# Editing an antibody against an AraC family transcriptional regulator

The target is an AraC family transcriptional regulator from Enterobacteriaceae, possibly a single domain of it.

Target sequence: SPEAIKNSLAVAFLTKIIYQWICLMHAVGKKDPQRRQIEKLIATLHASLQQRWSVADMAATIPCSEAWLRRLFLRYTGKTPKEYYLNARLDLALSLLKQ

Starting antibody Fv, with heavy chain (HC) and light chain (LC) each numbered sequentially: VH: EVQLQQSGPELVKPGASVKVSCKASGYTFLVHYMYWVKQSHGKSLEWIGYIDPDTGYTSYNQKFKGKATLTVDKSSSTAFMHLNSLTSEDSAVYYCARDSSYEPVIMYYWGQGTSVTVSS VL: DIVLTQSPASLAVSLGQRATISCKASQSLEIGNDYFLNWYQQKPGQPPKLLIYAADKLASAIPARFSGSGSGTDFTLNIHPVQEEDAATYYCQQEYPKPYTFGGGTKLEIK

The predicted pose of the binder on its target:
Amino acid sequence: SPEAIKNSLAVAFLTKIIYQWICLMHAVGKKDPQRRQIEKLIATLHASLQQRWSVADMAATIPCSEAWLRRLFLRYTGKTPKEYYLNARLDLALSLLKQ
Amino acid sequence: EVQLQQSGPELVKPGASVKVSCKASGYTFLVHYMYWVKQSHGKSLEWIGYIDPDTGYTSYNQKFKGKATLTVDKSSSTAFMHLNSLTSEDSAVYYCARDSSYEPVIMYYWGQGTSVTVSS
Amino acid sequence: DIVLTQSPASLAVSLGQRATISCKASQSLEIGNDYFLNWYQQKPGQPPKLLIYAADKLASAIPARFSGSGSGTDFTLNIHPVQEEDAATYYCQQEYPKPYTFGGGTKLEIK
């Protein structure tokens, strides 16, 4: 029936899109695992900005040395871990004041 | 311009204590760790520890645990190092240092140094 | 603790010639393509001054006659051509594992 053919084409189309997404994510992760590490930590920081975070706490999350963490943050954000974190907390505070 | 201004020379007797200060200017004090370094006469440099001025968190070289205590005064943007139970082996020039904002270097900006002399 | 062994302990070099200073670490300072070895210059009565970071990267405002090289455990500082203002003591320093450590220093004199 025309309905069954239309449904089969939609499934094939979605399967292709999903496969293309999987390939892209695998290629990105394979190409830059350091970026993935830092992005995970940054997401964790943003989810818990009201908690106090030392640079030592941040490094322990990955885990890695503080020196390595510093290199990751400078490379991928242009800021030290402490500067990034304090700027993010300031932005949150400013956002809350606008409410 | 980043500046780290340390307190003046100290001449002290064995068994005494001394507190070296490092006043920071030209940047946001809370954003950067403060590192402390010892340089004995005719010897190399030794890392003592650091302090995070924002949280008060400290990390020490095990060699200096019990000898040095690091603190800050946020209102005056000043870091302090307290040395207790001084002996002649503590005679040295002591430096404070701050990390870079742009390079991956933990000891980039240095104070002028504070000479501590322990003599009987 | 990582021991950084510098050689020579001192050297004298004529103006315009090359000075070569070695730093050997007791453990690798290399992770991937990143190196955790810095070079400092110190003149009498002054604090250390950063010259080279990450083994081979020139610090801001440092003349190009300073260069660093090496990998793993073996690192080198080169000064070419040597000038009068280069008379100083040079230290390597590692910042990967705590405690952070320095080499014993190399005193450069101008003949």
């Amino acid at each position: 029936s025309p309905e069954a053919i239309k449904n089969s084409l939609a499934v094939a189309f979605l399967t292709k899109i999903i496969y293309q997404w999987i390939c892209l994510m695998h290629a990105v992760g394979k190409k830059d695992p350091q970026r993935r590490q830092i992005e995970k930590l940054i997401a964790t920081l943003h989810a818990s900005l009201q908690q106090r975070w030392s640079v030592a706490d941040m490094a322990a999350t990955i885990p890695c040395s503080e020196a390595w963490l510093r290199r990751l943050f400078l490379r991928y954000t242009g800021k030290t871990p402490k500067e990034y974190y304090l700027n993010a907390r300031l932005d949150l505070a400013l956002s809350l004041l606008k409410q | 311009e980043v500046q780290l201004q340390q307190s003046g020379p100290e001449l002290v007797k064995p068994g005494a204590s001394v507190k070296v200060s490092c006043k920071a200017s030209g940047y946001t004090f809370l954003v950067h760790y403060m590192y402390w370094v010892k340089q004995s006469h005719g010897k190399s440099l030794e890392w003592i520890g650091y302090i995070d001025p924002d949280t008060g968190y400290t990390s020490y070289n095990q060699k200096f645990k019990g000898k040095a205590t690091l603190t800050v005064d946020k209102s005056s943007s000043t870091a302090f190092m307290h040395l207790n139970s001084l002996t002649s082996e503590d005679s040295a020039v002591y430096y404070c240092a701050r990390d870079s904002s742009y390079e991956p270097v933990i000891m980039y900006y240095w104070g002028q140094g504070t000479s501590v002399t322990v003599s009987s | 603790d990582i021991v950084l062994t510098q050689s020579p302990a001192s050297l004298a070099v004529s103006l315009g010639q090359r000075a070569t200073i070695s730093c050997k670490a007791s453990q690798s300072l290399e992770i991937g393509n990143d190196y955790f070895l810095n070079w400092y210059q110190q003149k009498p009565g002054q604090p250390p001054k950063l010259l080279i970071y990450a083994a081979d990267k020139l610090a801001s405002a440092i003349p190009a006659r300073f260069s660093g090289s090496g990998s793993g455990t073996d690192f080198t500082l080169n000064i070419h051509p040597v000038q009068e203002e280069d008379a100083a003591t040079y230290y390597c320093q590692q910042e990967y594992p705590k405690p952070y450590t320095f080499g014993g220093g190399t005193k450069l004199e101008i003949k």

Every structure and outcome here is a computed prediction, and none comes from a binding measurement.

## Round 1

Problem: Classify the variant with HC Ser100Asp and LC Phe36Gln as predicted to enhance, reduce or preserve the affinity of the starting design, the first baseline.

Solution: It is predicted to reduce affinity sharply. In the baseline, HC Ser100 in CDR-H3 hydrogen-bonds through its backbone to target Arg70, while LC Phe36 in CDR-L1 packs against target Ala67, Trp68 and Arg71. The variant cannot be placed on the target with confidence. Glutamine may be a poor substitute for an aromatic ring on that patch, and aspartate adds a charge beside HC Asp99, but the two effects cannot be separated. Neither edit is kept.

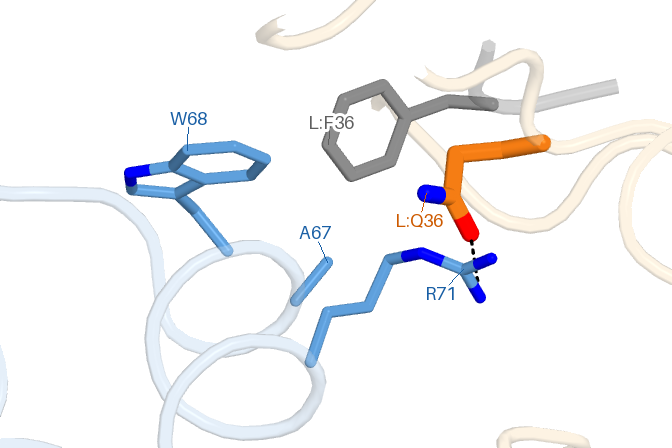
LC Phe36Gln near target Ala67, Trp68 and Arg71, with the old side chain gray, the new one orange and target residues blue. In every panel, a dashed line is a polar contact in that particular model; the description keeps to bonds found in a majority of the models.

## Round 2

Problem: How is predicted binding affected by HC Ser100Glu?

Solution: Negatively, and by a wide margin. Serine's backbone bond to target Arg70 gives way to a complex with no reliable arrangement. An acid near an arginine looks attractive, but HC Asp99 already forms a salt bridge with Arg70. A second, larger acidic side chain may crowd the loop or repel its neighbor, which would also fit the aspartate in round 1. The baseline keeps serine.

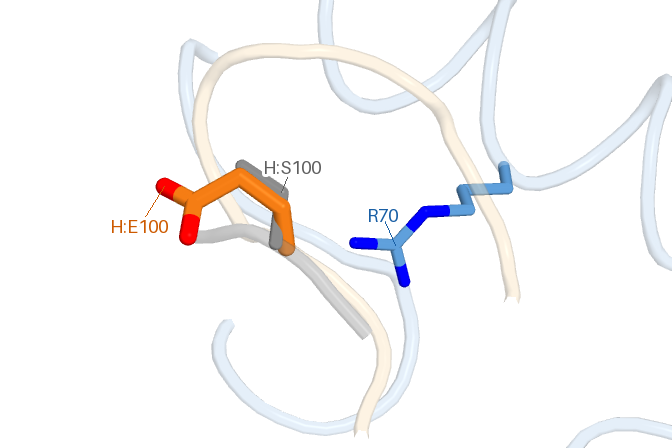
HC Ser100Glu beside target Arg70.

## Round 3

Problem: Is combining HC Ile106Thr, LC Tyr35Phe and LC Phe36Tyr predicted to be harmful or helpful?

Solution: Very harmful, apparently. Before the edits, HC Ile106 in CDR-H3 has no consistent target contact, LC Tyr35 makes a backbone hydrogen bond to target Arg71, and LC Phe36 rests on target Ala67, Trp68 and Arg71. Afterward, no dependable binding mode emerges. The light-chain edits merely shift a hydroxyl from one ring to the next, while threonine makes HC position 106 smaller and more polar. Any of them could contribute, and all are dropped.

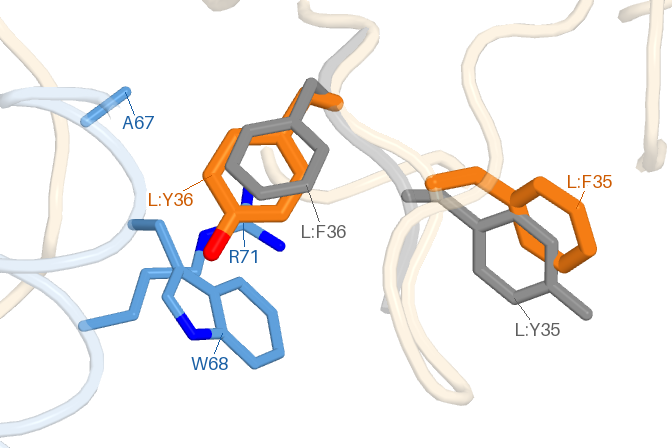
LC Phe36Tyr and Tyr35Phe, laid onto the earlier design's pose, with target Ala67, Trp68 and Arg71.

## Round 4

Problem: Suppose HC Tyr102Arg and LC Glu95Asp are introduced. What happens to predicted binding?

Solution: It increases. HC position 102 in CDR-H3 only grazes target Leu74, whether tyrosine or arginine. LC position 95 in CDR-L3 likewise only brushes target Ala67 with either acid. These contacts do not explain the gain, and neither edit can be credited alone. Both enter the new baseline.

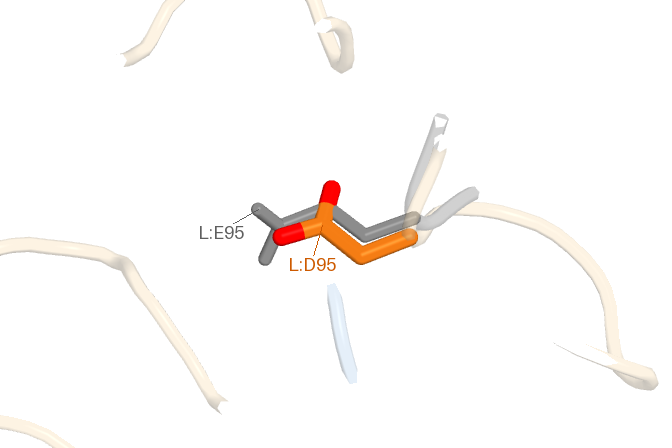
LC Glu95Asp, with no target residue close enough to be drawn.

## Round 5

Problem: Is the variant with HC Val31Leu, HC Tyr50Asn and LC Asp34Tyr predicted to bind worse than the baseline?

Solution: Yes, much worse. HC Val31 in CDR-H1 packs against target Glu83, and HC Tyr50 in CDR-H2 hydrogen-bonds to target Glu66. LC Asp34 in CDR-L1 lies against target Trp68 and forms salt bridges with Arg71 and Arg75. With all three replaced, the modelled complex becomes uncertain. Tyrosine cannot supply aspartate's charge, asparagine may be too short to reach Glu66, and leucine needs more room than valine. Which matters most is unresolved, and the baseline stands.

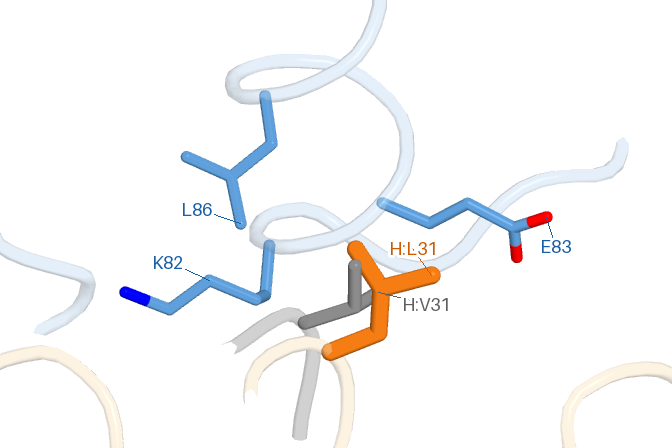
HC Val31Leu with target Lys82, Glu83 and Leu86.

## Round 6

Problem: Classify LC Phe36Tyr on its own as enhancing, reducing or neutral for predicted affinity.

Solution: Affinity-reducing, in the prediction. Tyrosine retains phenylalanine's packing on target Ala67 and Arg71 but loses Trp68, and nearby LC Asp34 also stops packing against that tryptophan. The extra hydroxyl may shift CDR-L1 away from the indole ring. A preference for a nonpolar ring here would fit both the glutamine and the tyrosine variants. Phenylalanine stays.

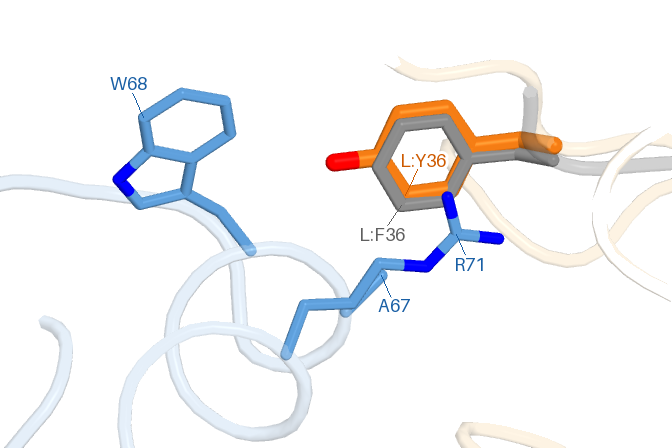
LC Phe36Tyr with target Ala67, Trp68 and Arg71.

## Round 7

Problem: How do HC Tyr50Trp and HC Ile106Thr together affect predicted binding?

Solution: Negatively, and severely. In the baseline, HC Tyr50 hydrogen-bonds to target Glu66 and HC Ile106 lightly touches target Arg70. The variant has no trustworthy placement. Tryptophan, like asparagine earlier, cannot put a hydrogen-bond donor where tyrosine holds its hydroxyl, which may matter. However, Ile106Thr also appears in the large loss of round 3, so either edit could be responsible. Both are discarded.

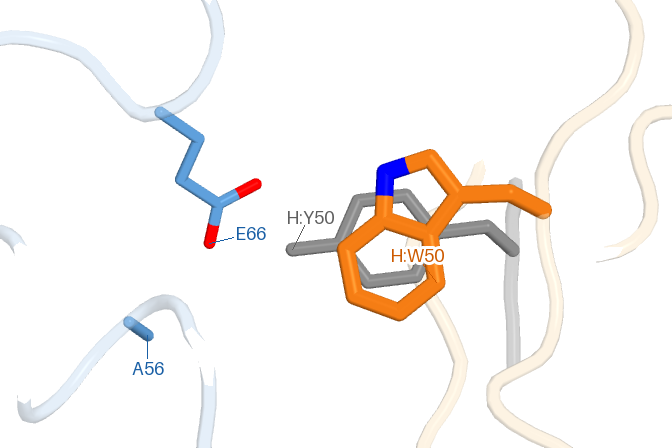
HC Tyr50Trp with target Ala56 and Glu66.

## Round 8

Problem: Is LC Asp34Glu expected to help or harm binding?

Solution: To help, apparently. Glutamate keeps the same partners as aspartate, packing against target Trp68 and forming salt bridges with target Arg71 and Arg75. Since the charge is unchanged, the extra methylene may let the carboxylate meet both arginines with less strain. That is an inference, as the residue gains no new partner. LC Glu34 joins the baseline.

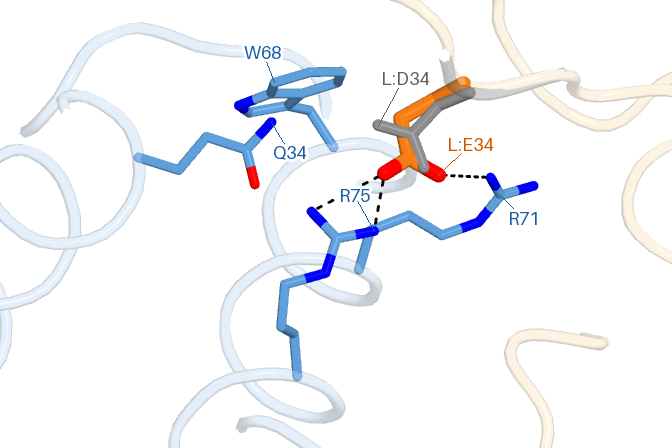
LC Asp34Glu with target Gln34, Trp68, Arg71 and Arg75.

## Round 9

Problem: HC Tyr50Trp, HC Ile106Tyr and LC Tyr35Lys go in together. What happens to predicted binding?

Solution: It decreases steeply. In the current baseline, HC Tyr50 both hydrogen-bonds to and packs against target Glu66, HC Ile106 packs on target Arg70, and LC Tyr35 bonds through its backbone to target Arg71. The variant finds no convincing fit. Two side chains grow beside the target's helical surface, and lysine brings positive charge toward an arginine-rich patch. Crowding and repulsion are both plausible, though neither is isolated. Nothing carries forward.

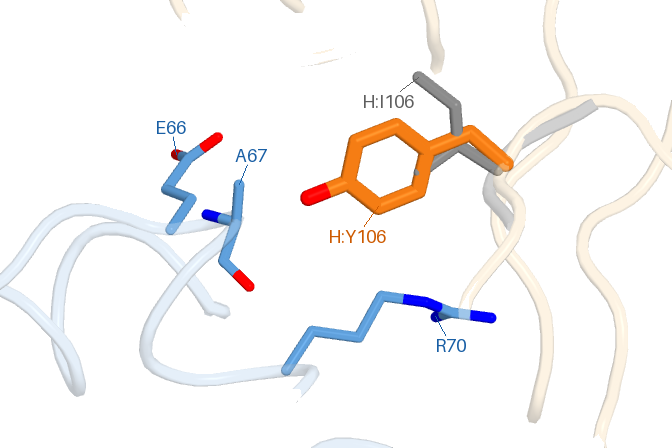
HC Ile106Tyr with target Glu66, Ala67 and Arg70.

## Round 10

Problem: Does the variant with HC Leu30Phe, HC Pro104Phe and LC Glu34Asp fall below the baseline in predicted binding?

Solution: Yes, far below. HC Leu30 in CDR-H1 sits at the edge of target Lys82 and Leu86, and HC Pro104 in CDR-H3 packs against target Arg71 and Leu74. LC Glu34 holds target Trp68, Arg71 and Arg75. After the edits, the binder's position is unclear. Returning to aspartate undoes round 8, but earlier baselines dock with that residue, so the phenylalanines probably contribute. Replacing proline, for instance, both adds bulk and loosens the backbone. The baseline is unchanged.

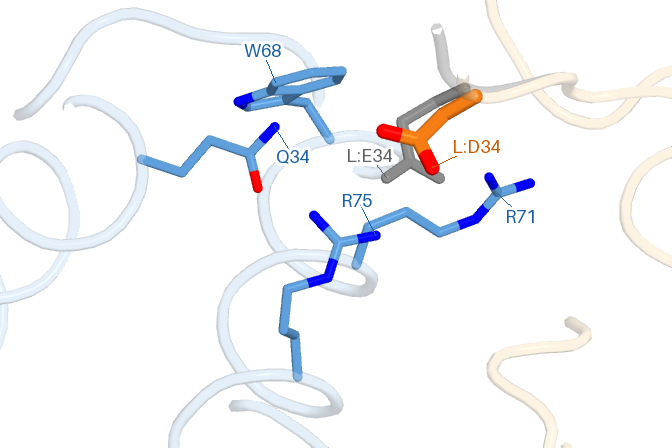
LC Glu34Asp, laid onto the earlier design's pose, with target Gln34, Trp68, Arg71 and Arg75.

## Round 11

Problem: Is LC Ala54Tyr best classified as affinity-enhancing, affinity-reducing or neutral in the prediction?

Solution: Strongly affinity-reducing, as predicted. LC Ala54 in CDR-L2 makes only glancing contact with target Arg71, yet tyrosine leaves the complex without a credible pose. Arg71 is already surrounded by LC Glu34, Tyr35 and Phe36 and by HC Pro104, so a large ring may disturb that cluster. A light contact need not mean spare room. Alanine is retained.

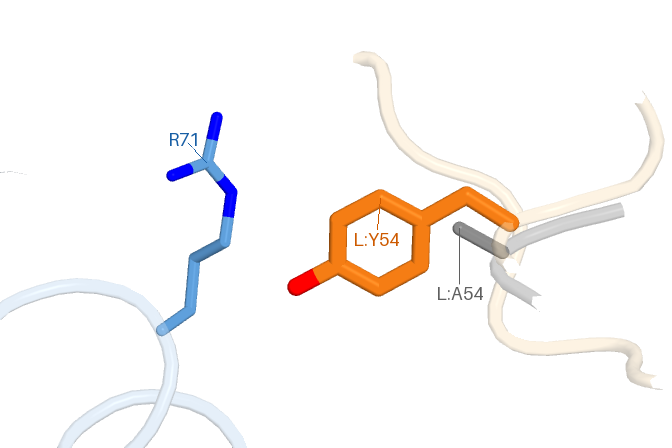
LC Ala54Tyr beside target Arg71.

## Round 12

Problem: How does predicted binding respond to HC Leu30Ile?

Solution: It hardly does. Leucine skims target Lys82 and Leu86, whereas isoleucine packs against Leu86. The two side chains match in size and hydrophobicity, and the firmer contact seems too small a change to matter on its own. The baseline keeps leucine.

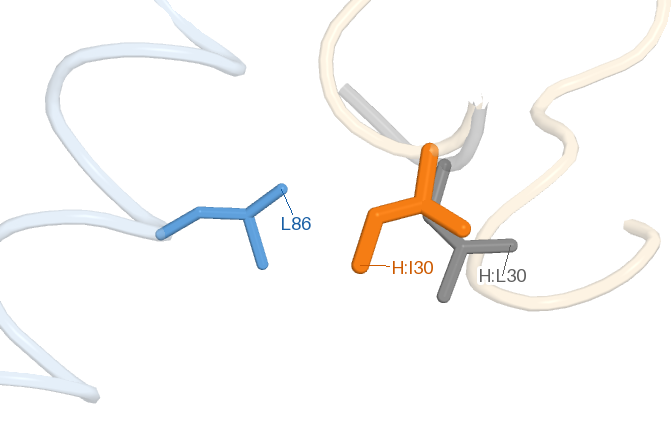
HC Leu30Ile beside target Leu86.

## Round 13

Problem: Is HC Ser101Tyr harmful or helpful to modelled binding?

Solution: Markedly harmful, apparently. In the baseline, HC Ser101 in CDR-H3 hydrogen-bonds to target Glu83. Tyrosine loses that bond and makes only faint contact with target Leu74, Gly78 and Glu83. Both residues carry a hydroxyl, but tyrosine holds it much farther from the backbone, probably beyond the spot that suits Glu83. Serine remains.

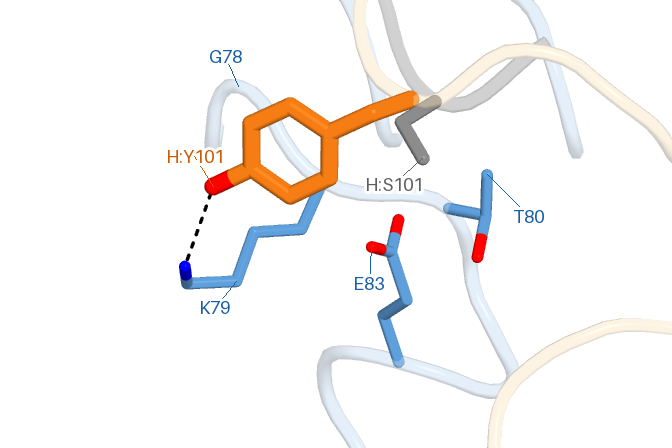
HC Ser101Tyr with target Gly78, Lys79, Thr80 and Glu83.

## Round 14

Problem: If HC Leu30Ile, HC Val105Pro and HC Ile106Leu are introduced, what happens to predicted binding?

Solution: It increases. HC Ile30 again packs against target Leu86. In CDR-H3, HC Val105 scarcely reaches target Arg70, but proline makes a backbone hydrogen bond to it. HC Leu106 packs on Arg70 as isoleucine does. HC Glu103 and Pro104 also gain backbone bonds to that arginine, which for Glu103 restores a starting contact.

Proline may hold the loop in a shape that turns several carbonyls toward the guanidinium group. Because Leu30Ile alone is neutral, the gain probably involves the CDR-H3 edits, whose separate shares are unknown. All three enter the baseline.

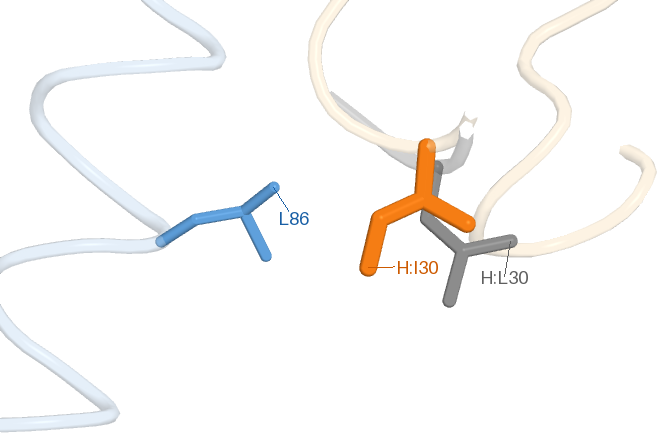
HC Leu30Ile beside target Leu86.

## Round 15

Problem: Is the variant with LC Gly32Ala and LC Tyr35Asp a weaker predicted binder than the baseline?

Solution: Yes, weaker. LC Gly32 in CDR-L1 just brushes target Gln34 and Trp68, while alanine packs on Trp68. LC Asp35 preserves tyrosine's backbone bond to target Arg71. The losses appear in the other chain: HC Tyr33 gives up its hydrogen bond to the backbone of target Val55 and its packing on target Lys82, and HC Tyr50 no longer packs against target Glu66. The edits may tilt the whole Fv, trading distant contacts for a local one. Neither is adopted.

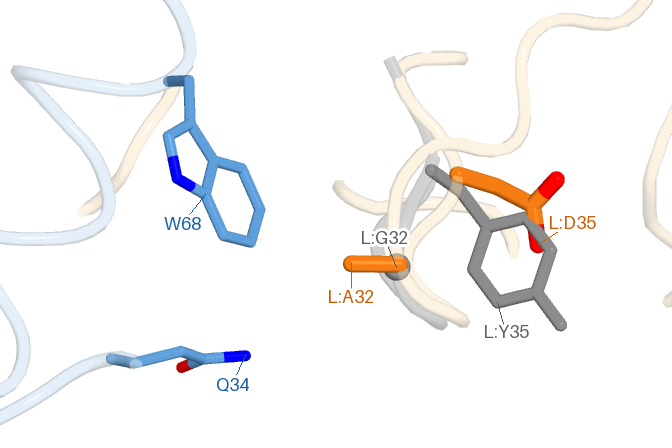
LC Gly32Ala and Tyr35Asp with target Gln34 and Trp68.

## The final design

The best design is the baseline from round 14. It carries HC Leu30Ile, Tyr102Arg, Val105Pro and Ile106Leu, with LC Asp34Glu and Glu95Asp. It is predicted to bind far better than the starting design, with moderate confidence in its interface.

Final sequence: VH: EVQLQQSGPELVKPGASVKVSCKASGYTFIVHYMYWVKQSHGKSLEWIGYIDPDTGYTSYNQKFKGKATLTVDKSSSTAFMHLNSLTSEDSAVYYCARDSSREPPLMYYWGQGTSVTVSS VL: DIVLTQSPASLAVSLGQRATISCKASQSLEIGNEYFLNWYQQKPGQPPKLLIYAADKLASAIPARFSGSGSGTDFTLNIHPVQEEDAATYYCQQDYPKPYTFGGGTKLEIK

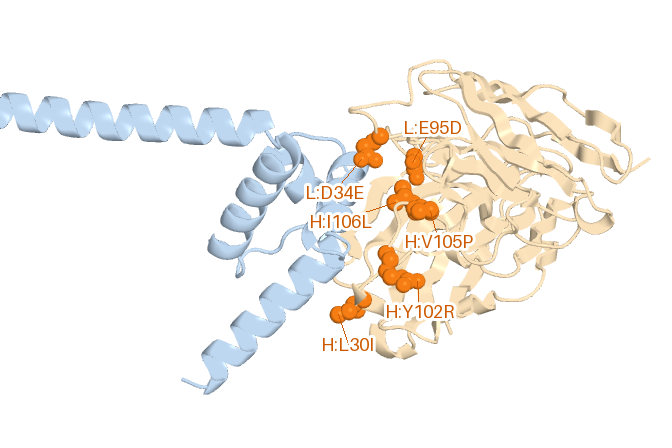
The whole final complex, with the target pale blue, the binder pale orange and side chains that differ from the start as orange spheres.

## What the target wants from a binder

The predictions favor a binder built around the target's helical arginines. Target Arg70 takes a salt bridge from HC Asp99, nonpolar packing from HC Leu106, and backbone bonds from HC Ser100, Glu103, Pro104 and Pro105. Target Arg71 and Arg75 suit an acid at LC position 34, preferably glutamate. Target Ala67, Trp68 and Arg71 suit the nonpolar ring of LC Phe36.

Around this core, the best model pairs target Glu66 with HC Tyr50 and LC Lys98, and target Lys82 with the acids HC Asp52 and Asp54. HC Tyr33 bonds to the backbone of target Val55, while the aliphatic HC Ile30 and Val31 pack against target Leu86 and Glu83, respectively.

The single edits argue against glutamate at HC position 100, a hydroxyl on LC Phe36, and tyrosine in place of the small HC Ser101 or LC Ala54. Replacing HC Tyr50, HC Pro104 or LC Tyr35 also looks risky, though that evidence comes only from combined edits. Overall, the predictions favor preserving charge pairs and refining side-chain length and loop shape over adding aromatic bulk.